Interviewer: Which surface of the target, shikimate kinase from Cytophagales, does this minibinder cover?

Target sequence: MRIFLIGLPGCGKSTLGKEVAQLMSRTYVDLDEEIVRGEGHSVAQIFQQEGEANFRKIEKKYLSYWCEHQDDFIMATGGGTPCFLSNMELINHSGKSIFLDAPVNVIANRMMNTELARRPLFAGQHVTTIAGRIEDMRQQRFPFYERAHITLSGDPINAGEIVKAIQALEG

Starting binder: GLTEEEKEEIEQEFPAEEDALYDKLFKYLSELADAEEDEGADAEERQRRIQAIIQEIAMILQLLAQALAEFRRRMQ

A model of the two together, with the target as the first chain:
Amino acid sequence: MRIFLIGLPGCGKSTLGKEVAQLMSRTYVDLDEEIVRGEGHSVAQIFQQEGEANFRKIEKKYLSYWCEHQDDFIMATGGGTPCFLSNMELINHSGKSIFLDAPVNVIANRMMNTELARRPLFAGQHVTTIAGRIEDMRQQRFPFYERAHITLSGDPINAGEIVKAIQALEG
Amino acid sequence: GLTEEEKEEIEQEFPAEEDALYDKLFKYLSELADAEEDEGADAEERQRRIQAIIQEIAMILQLLAQALAEFRRRMQ
Repeated sequence: MRIFLIGLPGCGKSTLGKEVAQLMSRTYVDLDEEIVRGEGHSVAQIFQQEGEANFRKIEKKYLSYWCEHQDDFIMATGGGTPCFLSNMELINHSGKSIFLDAPVNVIANRMMNTELARRPLFAGQHVTTIAGRIEDMRQQRFPFYERAHITLSGDPINAGEIVKAIQALEG
Repeated sequence: GLTEEEKEEIEQEFPAEEDALYDKLFKYLSELADAEEDEGADAEERQRRIQAIIQEIAMILQLLAQALAEFRRRMQ
């Protein structure tokens, strides 16, 4: 079965996705890492050279490949992946999606717990707090995320809950 | 000078244009937190991973700074 973890950046898709894949002996896939591997450029380099619109086309290409030619994986998508090019429809048609709906303050606090996060992270006079920017992302993206087959909410969400959700989707 | 309406239009366009960069910035900040907390990893491998993530964050911050500079030019 194809399992797609969706949600805001920092909600735990990568950490929990790796843990769940290990517990269930499934292949773990990070869509951004697949893009980087296939394109030969980092995500930042792709944005610099080609811009967001072309990044979304590239993202669709790699997502479609996994949806059409691979089986039995747990994929962490990018936070924006479900929101573009009918990708949420592709995800839900080809497999099962789980929205990791972590609270905005939990996500923001985790990011602020790094040595680097104590420095100015945003250039310019329109700097919003990390929490404020994440809340804006959530509001804009929630109509896509709520279309997931299962939504998990918690403070925190744990791997056991995700394993149970996957087992329910498979049974 | 720009009208107040033109300023508002530019201010609305800036966040929408840069959502993808902020998305990746936040992803890599989260991965940095994970790497800094990974006490099970070999110390040298952990440090190499941390440095690679910091390099990616630095490039994304440069791209955001460039976008802000363009925004300020349009607001003048």

Designer: It covers a largely nonpolar patch around target P9, M111, I130, I134 and M137, charged residues including D30, D32 and R141, and a flank running from S42 to F55. The binder's first helix makes most of the contacts, supported by its second. All structures and binding effects here are computed predictions, with nothing measured.

Interviewer: With that design as the reference, what does the swap K24->D do?

Designer: Binder K24, in the first helix, forms a salt bridge with target D32 and rests against V43 and F55. Reversing its charge is predicted to leave binding about the same. D24 keeps the V43 contact, while binder D19 gains a salt bridge to target R56, which may compensate. The reference stands.

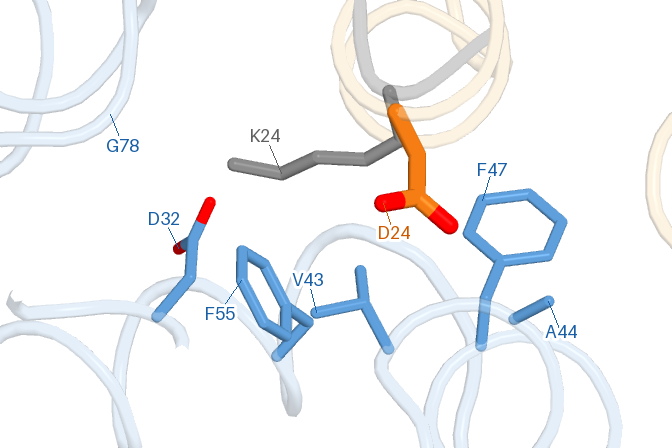
K24->D, with the old side chain gray, the new one orange, and target residues including D32, V43 and F55 blue. These views use one predicted model apiece and draw its polar contacts as dashes; the text follows the consensus of the predictions, so the two can differ.

Interviewer: And Q55->R + F71->Y?

Designer: Both sit in the binder's second helix without lasting target contact. Expected affinity hardly moves, so neither swap is kept. The replacements also make no steady contact, which probably explains it.

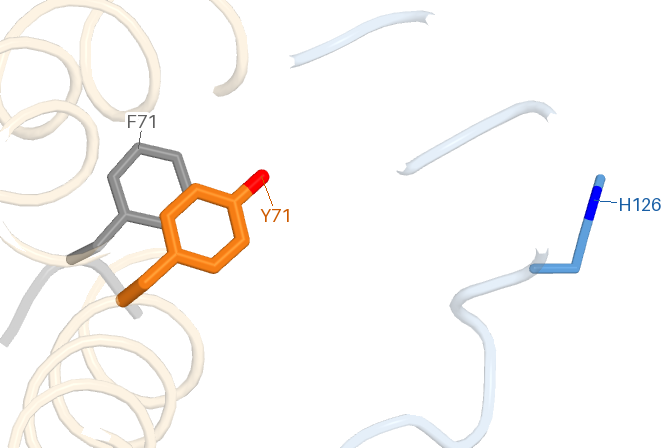
F71->Y with target H126.

Interviewer: What about L21->M + E56->D?

Designer: First-helix L21 touches target F47, and second-helix E56 hydrogen-bonds to target S42 and the A44 backbone. Binding is predicted to stay similar, and the pair is set aside. M21 still meets F47, while the shorter D56 loses those bonds, suggesting they are dispensable.

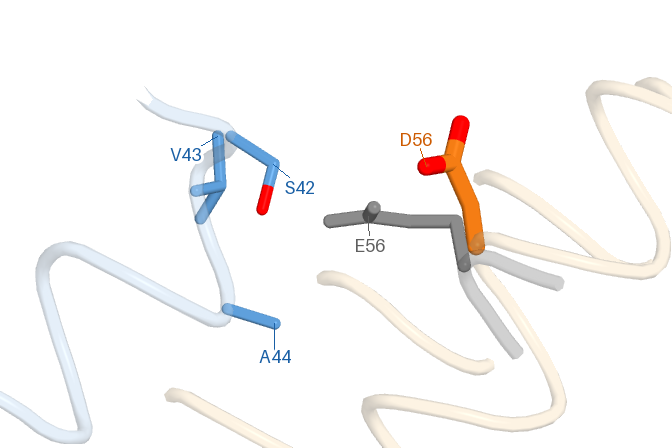
E56->D with target S42, V43 and A44.

Interviewer: How does D19->S + F71->P fare?

Designer: First-helix D19 only grazes target R133, M137, Q140 and R141, and binder F71 has no steady partner. Predicted binding is level, so the reference stays. S19 hydrogen-bonds to target E52 and R56, but binder A20 loses its packing against target F47 and E52, so gains and losses may cancel.

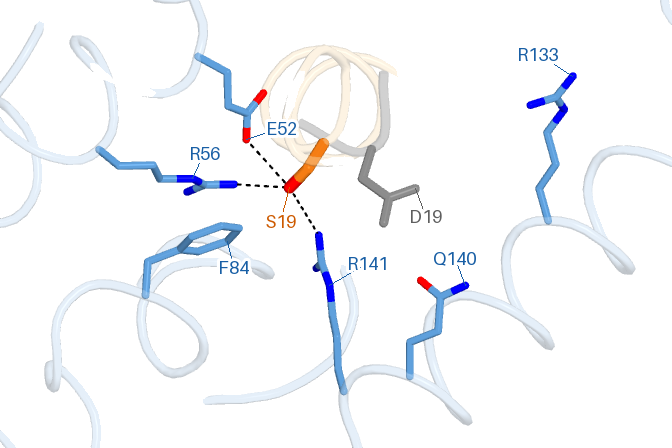
D19->S with target residues including E52, R56 and R141.

Interviewer: And D19->S + F26->R?

Designer: Besides the lightly engaged D19, this changes first-helix F26, which nestles among target P9, M111, I130, R133, I134 and M137. The pair is predicted to weaken binding greatly and is dropped. The model cannot place this variant reliably. I suspect the charge introduced into a nonpolar patch, since S19 is tolerated in the previous trial, but F26->R is not tested alone.

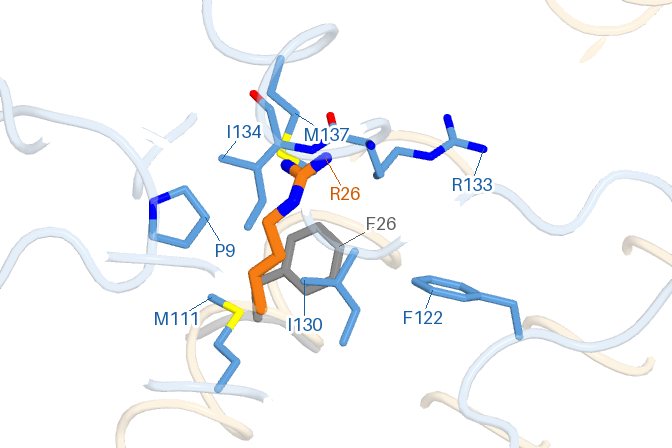
F26->R laid onto the earlier design's pose, with target residues including P9, M111 and I134.

Interviewer: What happens with E56->S?

Designer: This replaces the glutamate that bonds to target S42 and A44. No real change in affinity is expected, and E56 stays. Serine holds no steady contact, again suggesting those bonds contribute little.

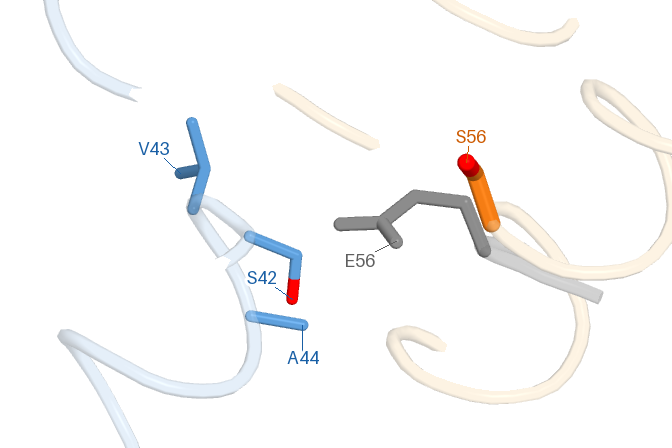
E56->S with target S42, V43 and A44.

Interviewer: What about Y22->F?

Designer: Binder Y22, in the first helix, lies against target R133. Removing its hydroxyl is predicted to improve binding, and this becomes the reference. F22 keeps that contact. Elsewhere, binder L29 reaches target L116, while binder A33 and E37 lose target R110. Phenylalanine may be easier to bury, though the contacts do not clearly explain the gain.

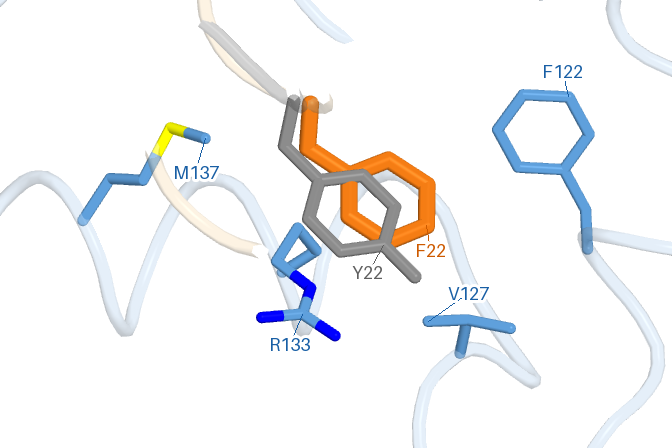
Y22->F with target F122, V127, R133 and M137.

Interviewer: And D23->Y?

Designer: First-helix D23 forms a salt bridge with target R141, touches P9 and hydrogen-bonds to the G80 backbone. Tyrosine is expected to reduce affinity sharply, so D23 stays. No dependable bound arrangement emerges. A bulky, neutral ring probably fits poorly where a small acid pairs with arginine.

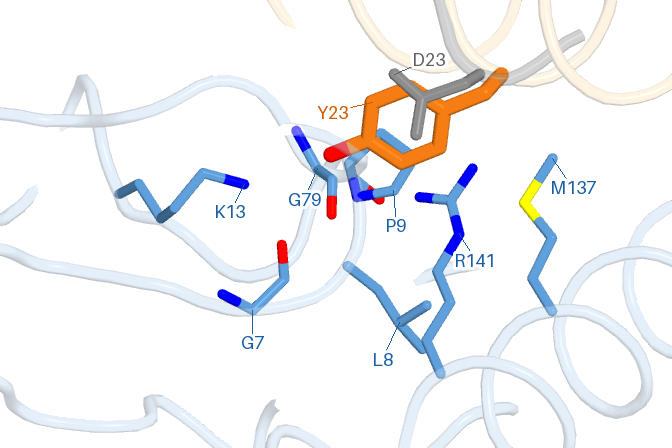
D23->Y laid onto the earlier design's pose, with target residues including P9, G79 and R141.

Interviewer: How does K24->Y fare?

Designer: Binder K24 now pairs with target D32 and touches V43, F47 and F55, close to the like-charged R56. Predicted binding is essentially unchanged, and lysine stays. Tyrosine keeps that packing and hydrogen-bonds to D32, apparently a fair exchange in this design.

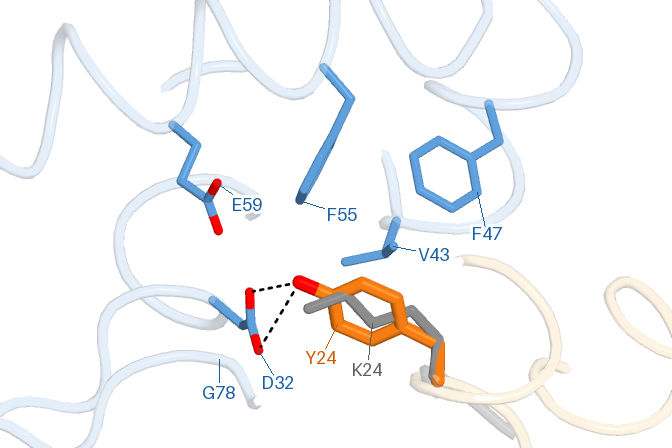
K24->Y with target residues including D32, V43, F47 and F55.

Interviewer: What does L61->A do?

Designer: Second-helix L61 just brushes target L121. Affinity is expected to hold steady, and the swap is not kept. Alanine settles against L121, and binder R49 gains a salt bridge to target E33. Leucine's extra bulk seems to matter little here.

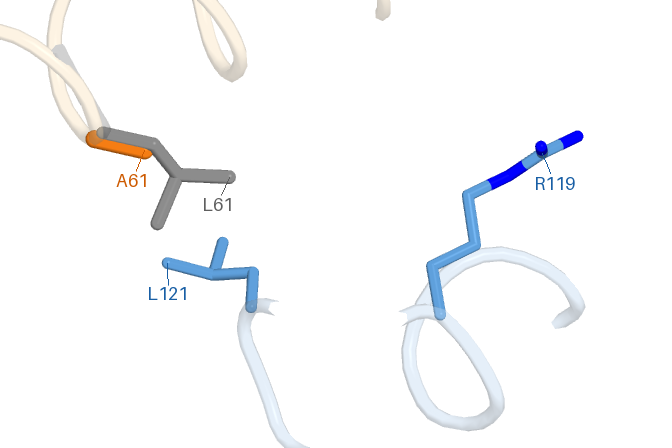
L61->A with target R119 and L121.

Interviewer: And A20->W?

Designer: First-helix A20 sits against target F47 and E52. The swap is predicted to impair binding, so alanine stays. Tryptophan additionally reaches target V43 and F55, but binder K24 loses F47, and binder E56 loses contacts with target V43 and A44. The large ring probably crowds the surrounding interface.

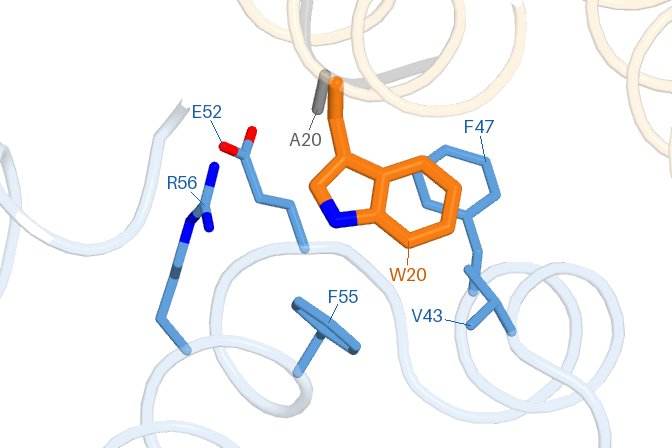
A20->W with target residues including V43, F47, E52 and F55.

Interviewer: What about E18->Q?

Designer: First-helix E18 lies against target R133 and forms a salt bridge with it. Neutralizing it leaves predicted binding much the same, and the reference holds. Q18 has no steady contact, but binder D19 gains a salt bridge to target R141, perhaps offsetting the loss.

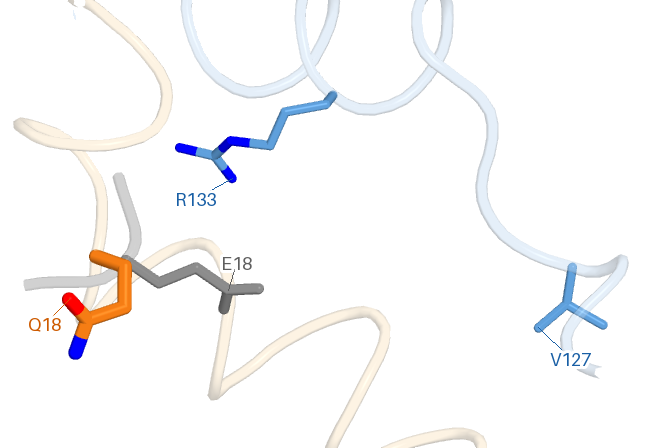
E18->Q with target V127 and R133.

Interviewer: And A16->L + E17->M?

Designer: In the first helix, A16 scarcely reaches target E52, and E17 puts a negative charge near that same acid. Together the swaps are expected to enhance affinity, and both join F22 in the reference. L16 contacts target E52 and F84, M17 contacts G51 and E52, and binder D19 pairs with target R141. Added packing and relief of repulsion are plausible reasons, though neither swap can be credited separately.

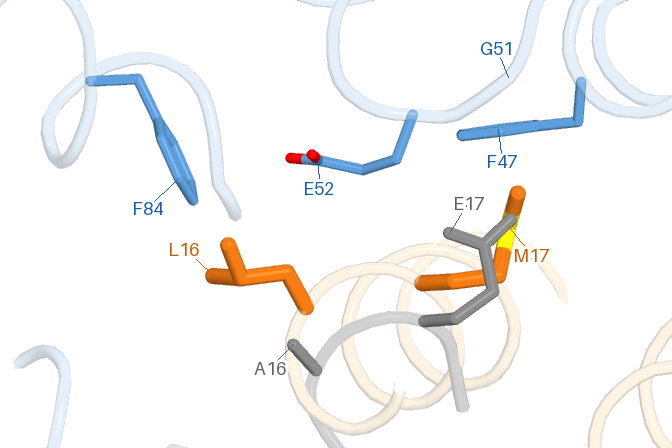
A16->L + E17->M with target F47, G51, E52 and F84.

Interviewer: What does K24->Y do in this reference?

Designer: Binder K24 still pairs with target D32 and touches V43, F47 and F55. This time tyrosine is predicted to weaken binding and is dropped. It makes the same contacts as before, while binder E56 loses its hold on target A44. Since losing E56's bonds is tolerated earlier, that hardly explains the difference. The swap's cost seems to depend on the surrounding sequence.

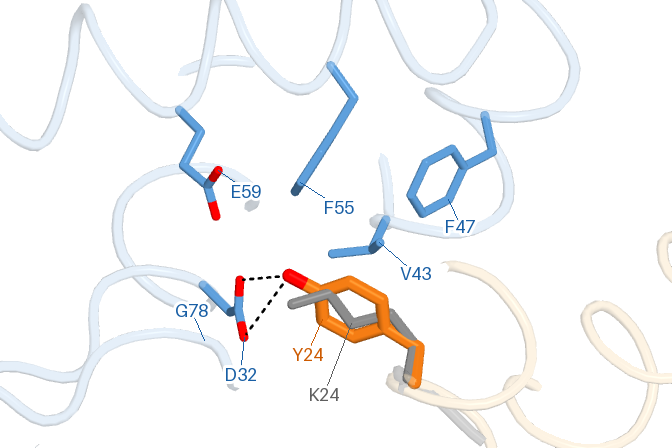
K24->Y with target residues including D32, V43, F47 and F55.

Interviewer: And F22->Y + K24->Y?

Designer: Binder F22 rests on target R133, and K24 has its salt bridge and packing. The combination is predicted to impair binding, so the reference stands. Y22 keeps R133 and Y24 hydrogen-bonds to target D32, but binder L16, M17 and D19 lose contacts with target F84, E52 and R141, respectively. Earlier trials suggest that either swap could contribute.

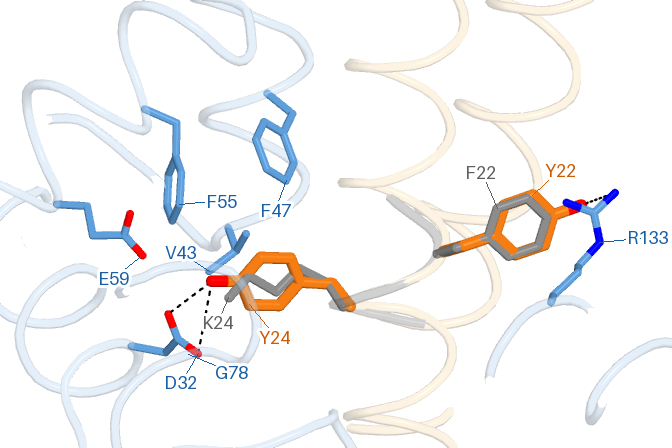
F22->Y + K24->Y with target residues including D32, F47 and R133.

Interviewer: Which design comes out best overall?

Designer: The one carrying A16->L + E17->M + Y22->F. Together these are predicted to strengthen binding greatly over the start, with a confidently modelled interface.

Final binder: GLTEEEKEEIEQEFPLMEDALFDKLFKYLSELADAEEDEGADAEERQRRIQAIIQEIAMILQLLAQALAEFRRRMQ

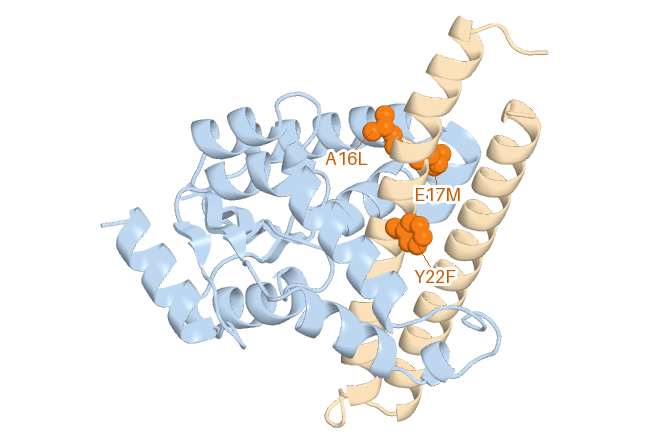
The whole final complex, with the target pale blue, the binder pale orange, and side chains that differ from the start as orange spheres.

Interviewer: So what does this target want from a binder?

Designer: The predictions favor a first helix with nonpolar F26 in the patch around target M111 and I134, and small, acidic D23 facing target R141. They prefer phenylalanine to tyrosine at binder position 22, a small residue at 20, and the uncharged L16 and M17 together beside target E52. Lysine is the safest choice at 24, opposite target D32, although earlier references tolerate alternatives.

Binder K27, D34 and E37 also form salt bridges, but no trial tests them. Positions 18, 19, 21, 55, 56, 61 and 71 accept the swaps tried without predicted gain. The predictions argue against large rings at 20 or 23, tyrosine at 24 alongside L16 and M17, and probably a charge at 26.